Designing a nanobody against a bacterial ryanodine receptor

The target is the ryanodine receptor Ryr from Marinilabiliales, possibly just one domain of it.

Target sequence: MNEKLDTKLIELIAEKIHEKWMQKRIEEGWTFGPERNDTKKQNPCLIPYRDLPDSEKEYDRASARETLDALHELGFQVIKRSDKHSKL

Starting nanobody: QVQLQESGGGLVQAGGSLRLSCAASGQTFNIYSMGWFRQAPGKEREFVALIFRDGGSTYYADSVQGRFTISRDNAETTVYLQMNSLKPEDTAVYYCAAHVPTPGSHRSFDTYWGQGTQVTVSS

Structure prediction before any mutation:
């Protein structure tokens, strides 16, 4: 796998991981708050991925990397679809 | 290790405008966002507006959307809150806040607070 493509893929997956976490929290009644407060259902990371500090993005990148590594160890490979360029 | 100094509070008539300032000092390189919160007598502190360092995205409480604007000075880690069309219900102590990531804790931040500046909106 190309290292530049892997880095780009990791960043895309990391953003999706964060977006899904946010969606679930919002569905459960959580909102942004300046500090985490589980009683009030408030969390400071309920913001877009691009606004996260790099240290927080790195947690999501690590999860993405671990997932891709596990797929390769299990004998799978990841190939980007090109459906939008396929014409019959 | 971040100190915040608010200024610009005062008394203003309903419909008027006021501009708050907050200067950050100390270890400001770790600040990832700054913003404003307010607390009226007998109420809990509530979110007003926030601006992020990376990308400069802004967020507002519904009650101030379209009336308040948060902005920053690129050179000095100073944030401003321009408050227009003020209402008596905007009367509160306004606190500046800075958020810094909590070391070793995912999805958690330390918050540093200023001492507050009083805004009073008379009818």
């Amino acid at each position: 796998m190309n290292e530049k493509l892997d880095t780009k893929l990791i960043e895309l997956i990391a953003e999706k991981i964060h977006e899904k976490w946010m969606q679930k929290r919002i569905e459960e009644g959580w909102t942004f708050g300046p500090e985490r407060n589980d009683t009030k259902k408030q969390n400071p990371c309920l913001i877009p991925y691009r606004d996260l500090p790099d240290s927080e993005k790195e947690y999501d990148r690590a999860s993405a990397r671990e997932t891709l590594d596990a797929l390769h160890e299990l004998g799978f490979q990841v190939i980007k679809r090109s459906d939008k360029h396929s014409k019959l | 290790q971040v100190q915040l100094q608010e200024s610009g509070g005062g008394l203003v008539q309903a419909g008027g405008s006021l501009r708050l300032s907050c200067a950050a000092s100390g270890q400001t390189f770790n600040i990832y966002s700054m913003g404003w919160f307010r607390q009226a007598p007998g109420k809990e502190r509530e979110f007003v507006a926030l601006i992020f360092r990376d990308g400069g995205s802004t967020y507002y409480a519904d009650s101030v959307q379209g009336r308040f604007t948060i902005s920053r000075d690129n050179a000095e880690t100073t944030v401003y809150l321009q408050m227009n069309s003020l209402k008596p219900e905007d009367t509160a102590v306004y606190y500046c806040a800075a958020h810094v990531p909590t070391p070793g804790s995912h999805r958690s931040f330390d918050t540093y607070w200023g001492q507050g500046t009083q805004v009073t909106v008379s009818s």

The target's site combines helix residues W21, R50, D51, S55, E56, Y59 and D60 with loop residues F32, P34, E35, R36, K40, N43, P44, C45, I47 and P53. Every structure and change in binding here is computed, not measured. Numbering is sequential along each chain, with no antibody scheme, and swaps are always in the binder.

Problem: The starting design has no reliable pose. Does binding go down with Y to F at position 32 in CDR1, plus H to R at 106, R to Y at 107 and T to Y at 111 in CDR3?

Solution: No, predicted binding goes up, making this the current lead. Binder R106 forms salt bridges with target E56 and D60. Binder F32 rests on target I47, L52 and P53, binder Y107 on target W21, C45 and E56, and binder Y111 on target E35. Charge pairing and aromatic packing probably help, though no swap is isolated.

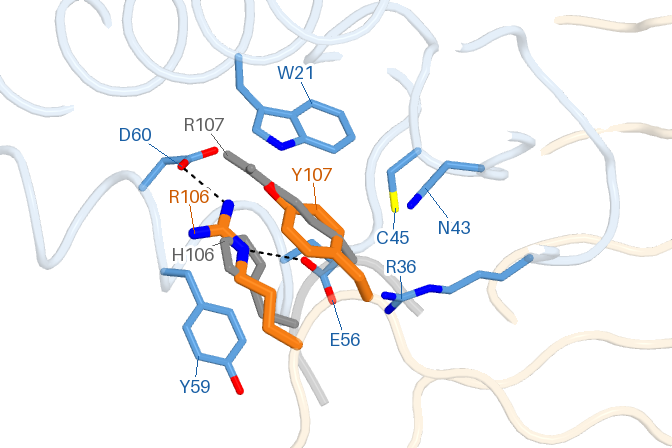
R to Y at 107 and H to R at 106 (old gray, new orange), with target W21, E56 and D60 in blue. Here and below, any dashes link polar atoms that lie close in one sampled model; the discussion ignores those that don't recur across predictions.

Problem: In CDR2, binder D54 grazes target residues 50 to 54, and binder Y59 lies against target F32 and I47. Is binding stronger or weaker with D to W at position 54 and Y to A at 59?

Solution: Neither; the prediction is comparable, and the lead stays. Tryptophan hardly reaches the target, while alanine still meets target F32.

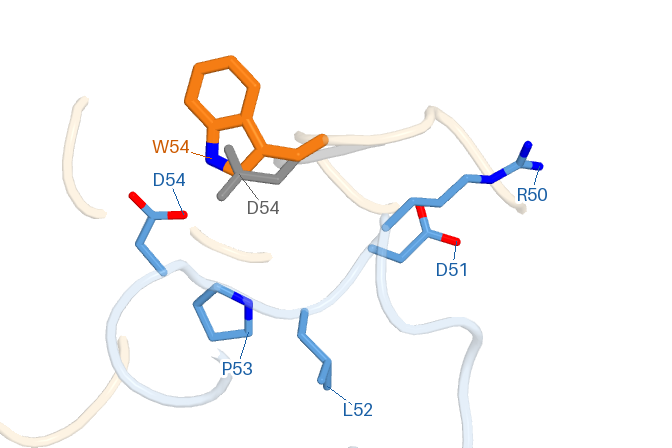
D to W at 54, beside target R50 and D51.

Problem: Binder F32 covers target I47, L52 and P53, and binder R106 pairs with target E56 and D60. Do F to V at position 32 and R to I at 106 strengthen binding?

Solution: No, predicted binding weakens sharply, leaving no dependable pose. Losing the ring, the charge or both may be responsible.

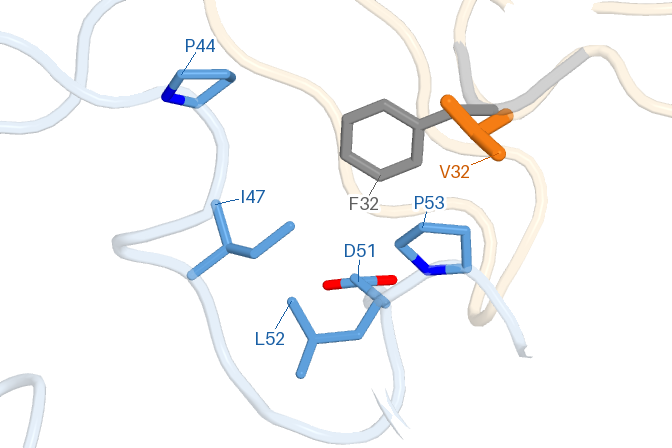
F to V at 32, overlaid on the earlier pose near target I47 and P53.

Problem: Binder S57 in CDR2 hydrogen-bonds to target D51, and binder Y107 sits against target W21 and C45. Does binding fall after S to I at position 57 and Y to T at 107?

Solution: Yes, it is predicted to fall steeply. No trustworthy pose emerges, perhaps because a bonding hydroxyl and a large ring disappear together.

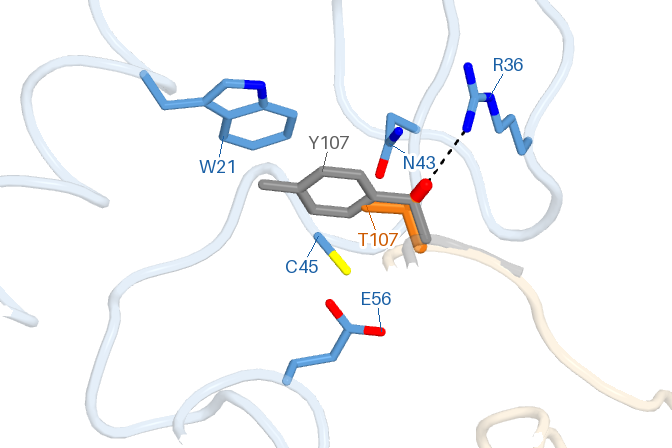
Y to T at 107, with target W21 and C45.

Problem: Binder F52 in CDR2 touches target F32, I47 and D51, the last also bonded by binder S57. Would F to Y at position 52 and S to T at 57 bind more strongly or weakly?

Solution: Neither, as modelled, so the lead stands. Tyrosine bonds to target P44's backbone and threonine retains a bond to target D51, but binder Y107 loses packing against target E56.

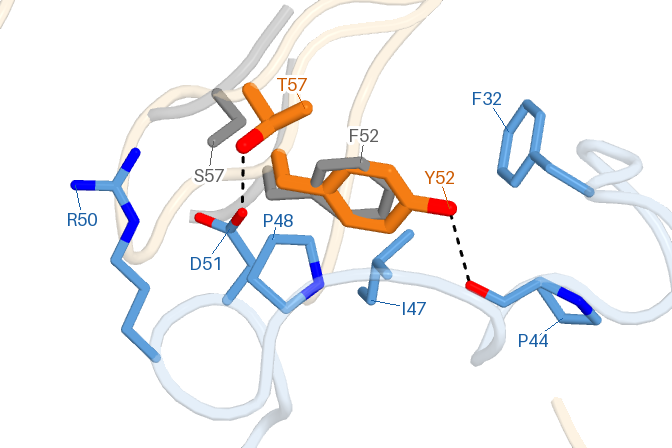
F to Y at 52 and S to T at 57, near target P44 and D51.

Problem: Binder S33 in CDR1 has no lasting contact, and binder G55 in CDR2 skims target R50 and D51. Do S to L at position 33 and G to T at 55 strengthen binding?

Solution: Yes, stronger binding is predicted, and both carry forward. Threonine packs against both target residues and hydrogen-bonds to D51. Leucine finds no steady partner, so threonine seems the likelier contributor.

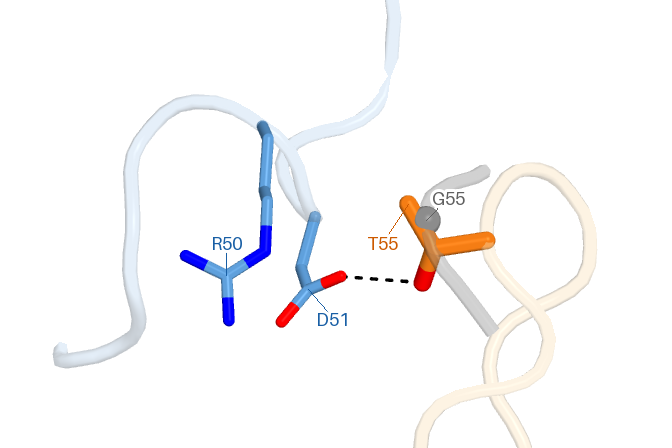
G to T at 55, beside target R50 and D51.

Problem: Binder S57 bonds to target D51, and binder H99 in CDR3 to target P34's backbone. Does binding drop with S to Y at position 57 and H to W at 99?

Solution: Yes, the computed drop is large, and the pose becomes uncertain. Either bulky ring may crowd the interface.

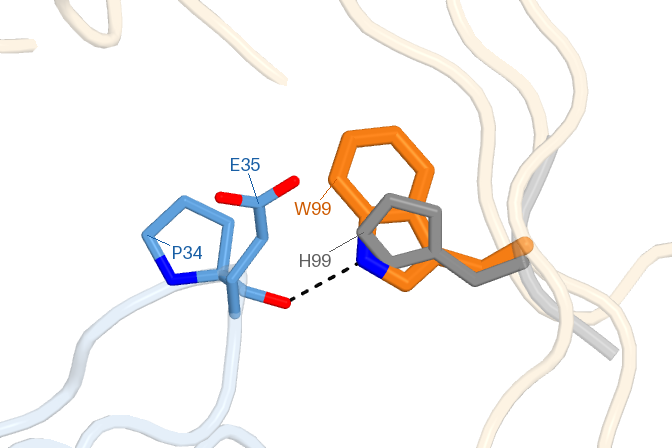
H to W at 99, near target P34 and E35.

Problem: Binder H99 bonds to target P34, and the backbone of binder S105 in CDR3 to target Y59. Is binding stronger or weaker with H to V at position 99 and S to L at 105?

Solution: Stronger, by prediction, and this becomes the current lead. Valine has no steady contact and leucine only brushes the target. The benefit may be indirect: binder F109 now meets target E56, and binder Y111 bonds to target P34's backbone.

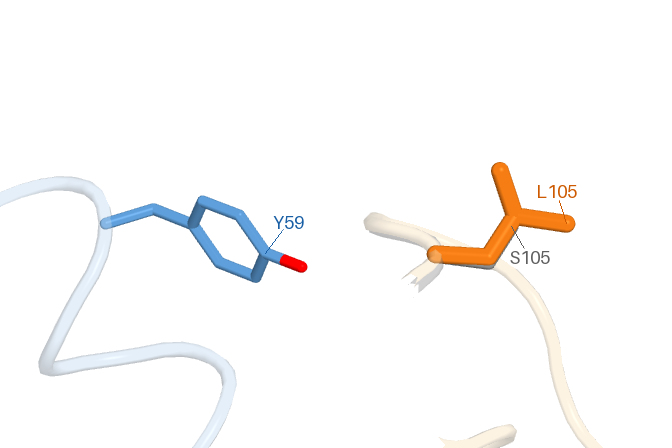
S to L at 105, beside target Y59.

Problem: Binder F32 covers target I47, L52 and P53, while binder Y111 bonds to the target backbone at P34 and R36. Do F to W at position 32 and Y to W at 111 improve binding?

Solution: No, predicted binding weakens. Binder W32 gains a bond to target D51's backbone, but binder W111 only packs, against target P34 and E35. The lost tyrosine bonds may outweigh the gain.

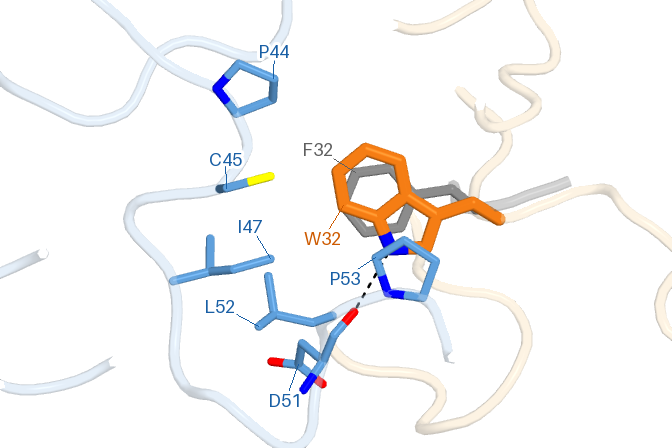
F to W at 32, among target P44, I47, D51 and P53.

Problem: Binder T55 bonds to target D51, and binder L105 brushes target E56 and Y59. Does binding decline after T to P at position 55 and L to T at 105?

Solution: Yes, a large decline is predicted. Proline touches target D51 without bonding, and binder R106 loses its backbone bond to target Y59. The missing hydroxyl at 55 or a stiffened loop could contribute.

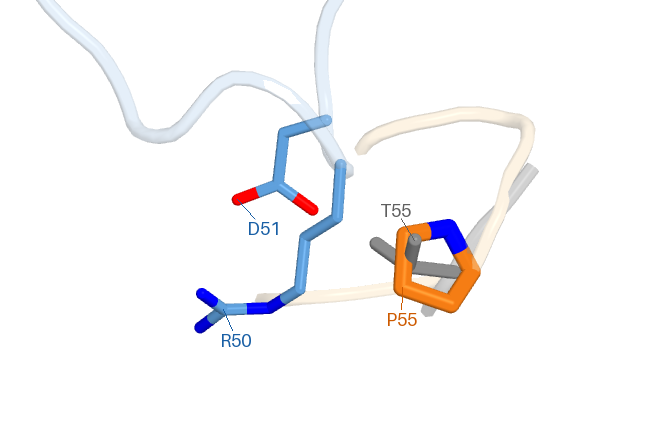
T to P at 55, beside target R50 and D51.

Problem: Binder D54 and L105 touch lightly, binder T55 bonds to target D51, and binder R106 pairs with target E56 and D60. Is binding stronger or weaker with D to G at position 54, T to V at 55, L to I at 105 and R to E at 106?

Solution: Much weaker, as computed. Glutamate puts negative charge beside those same acids, making repulsion a likely cause, and valine gives up the bond to target D51.

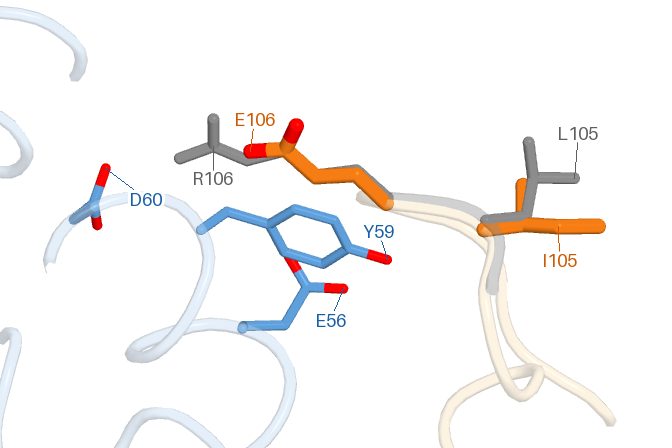
R to E at 106 and L to I at 105, with target E56, Y59 and D60.

Problem: Binder F32 lies on the patch around target I47, and binder R106 bridges target E56 and D60. Does reverting F to Y at position 32 and R to H at 106 strengthen binding?

Solution: No, modelled binding weakens greatly. Tyrosine keeps the packing and adds a bond to target P44's backbone. Histidine bonds to target E56 but, being mostly neutral, forms no salt bridges, probably the costlier change.

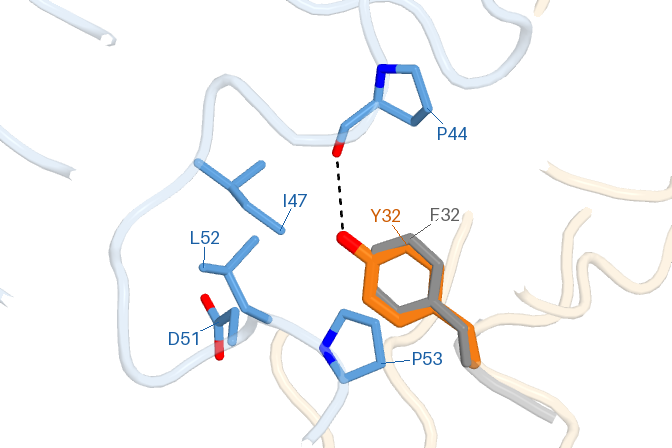
F to Y at 32, near target P44, I47 and P53.

Problem: Binder F52 touches target F32, I47 and D51, while binder V99 lacks a steady partner. Does binding go down with F to N at position 52 and V to I at 99?

Solution: No, it is predicted to rise, and both swaps join the current lead. Asparagine bonds to target D51's backbone, and the longer isoleucine reaches target P34. These gains plausibly outweigh the packing lost.

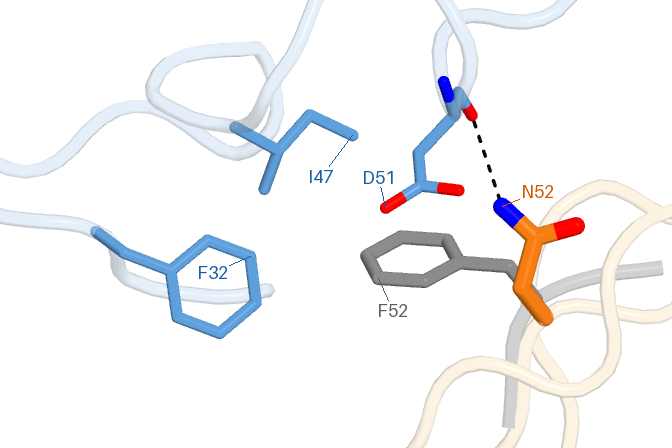
F to N at 52, with target F32, I47 and D51.

Problem: In CDR3, binder P101 rests on target P53, and binder Y107 on target W21 and C45. Would P to E at position 101 and Y to V at 107 make a stronger or weaker binder?

Solution: Far weaker, by prediction. Glutamate adds a bond to target S55, but valine loses target W21 and the backbone bond to target R36, suggesting it is too short.

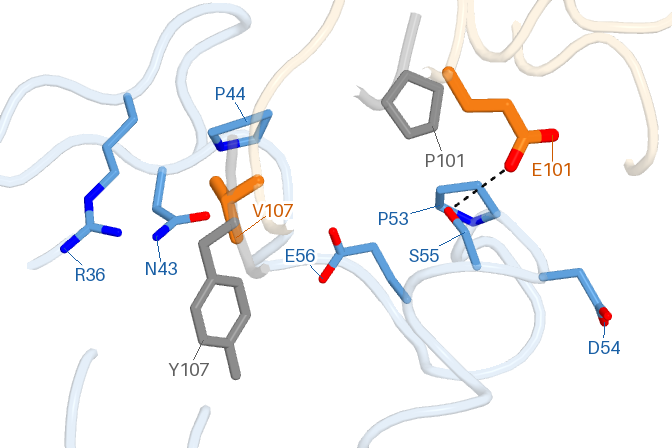
Y to V at 107 and P to E at 101, near target R36, P53 and S55.

Problem: Binder T55, R106, Y107 and Y111 engage target D51, D60, W21 and P34 respectively. Do T to G at position 55, R to H at 106, Y to R at 107 and Y to F at 111 improve binding?

Solution: No, computed binding is far weaker. Arginine still lies against target W21, but the salt bridges vanish, as do bonds from these positions to target D51, R36 and P34. The cost is probably shared.

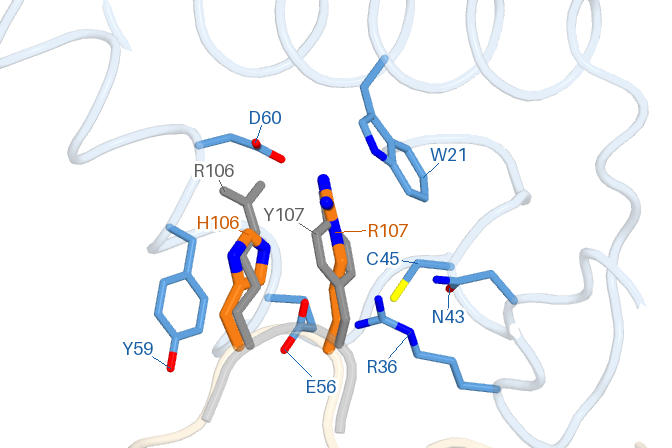
Y to R at 107 and R to H at 106, with target W21, E56 and D60.

Problem: Binder Y59 lies against target F32 and I47, and binder G104 in CDR3 grazes target Y59. Does binding fall with Y to F at position 59 and G to S at 104?

Solution: No, predicted binding stays level, and the lead is unchanged. The contacts persist, so the tyrosine hydroxyl appears dispensable.

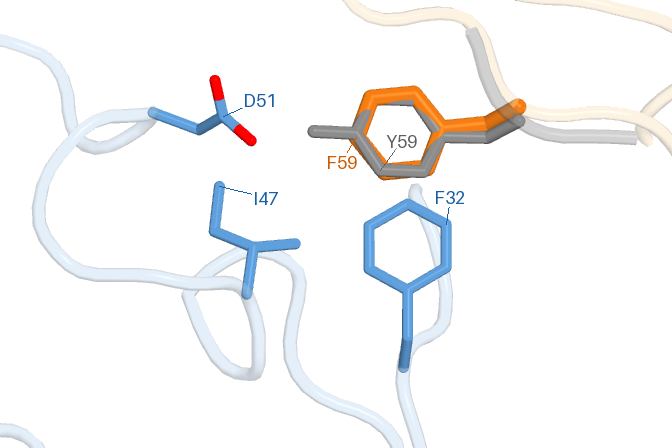
Y to F at 59, beside target F32 and I47.

Problem: Binder R106 pairs with target E56 and D60, and binder Y107 leans on target W21 and C45. Is binding stronger or weaker with R to D at position 106 and Y to F at 107?

Solution: Much weaker, as modelled. Phenylalanine preserves the packing, though not the backbone bond to target R36. Aspartate faces target E56, so charge reversal is the likelier cause.

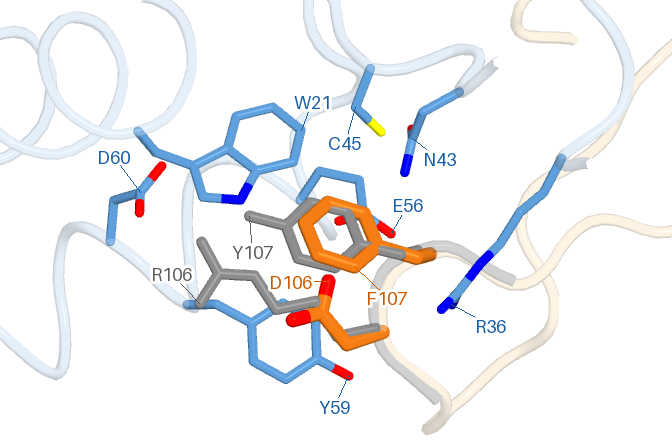
Y to F at 107 and R to D at 106, near target W21, E56 and D60.

Problem: Binder R106 and Y107 hold those same contacts, binder F109 covers target P44 and C45, and binder Y111 meets target P34 and E35. Do R to K at position 106, Y to E at 107, F to G at 109 and Y to A at 111 strengthen binding?

Solution: No, predicted binding weakens severely, with no reliable pose. Lysine's positive charge apparently cannot hold the loop on the target without the rings.

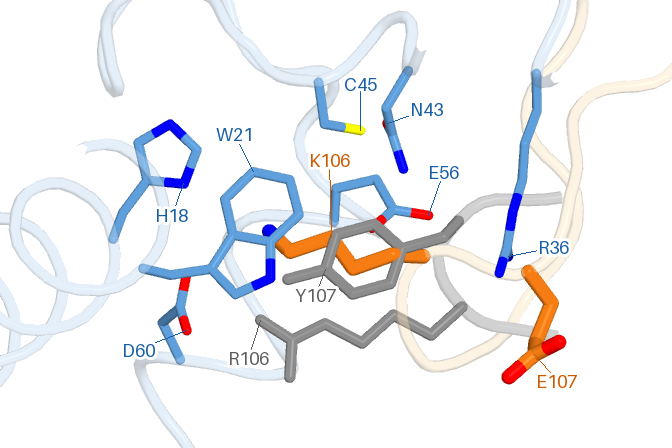
R to K at 106 and Y to E at 107, overlaid on the earlier pose near target W21, E56 and D60.

The best design is the variant that introduces N52 and I99, while retaining F32, L33, T55, L105, R106, Y107 and Y111. It is predicted to bind far better than the start, with a confidently modelled interface.

Final sequence: QVQLQESGGGLVQAGGSLRLSCAASGQTFNIFLMGWFRQAPGKEREFVALINRDTGSTYYADSVQGRFTISRDNAETTVYLQMNSLKPEDTAVYYCAAIVPTPGLRYSFDYYWGQGTQVTVSS

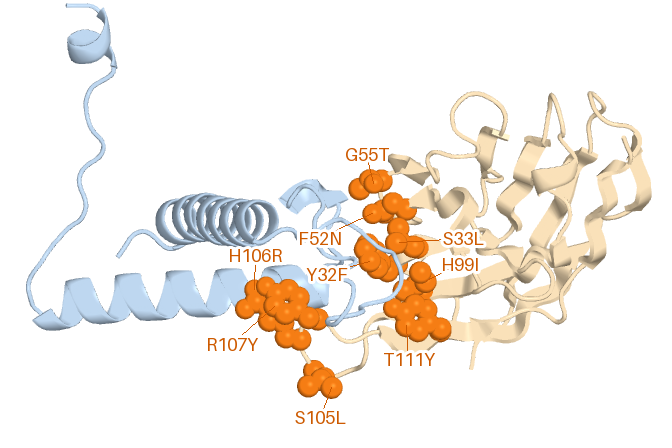
The final complex, with the target pale blue, the binder pale orange and changed side chains as orange spheres.

The predictions favor a CDR3 with arginine at 106 against target E56 and D60, tyrosine at 107 on target W21 and C45, and tyrosine at 111 bonding to target P34's backbone. Nonpolar binder residues add support: F32 on target I47 and P53, I99 on target P34, and F109 on target P44 and C45. In CDR2, the small polar N52, T55 and S57 all bond to target D51. In the final model, binder framework residues E44 and R45 also pair with target K40 and E35 respectively.

Since swaps come in groups, individual roles remain inferences. Binder positions 54 and 59 look tolerant. The predictions disfavor acidic or neutral residues at 106, small ones at 107, losing the hydroxyl at 55 or 111, and bulky rings placed at 57 and 99 together.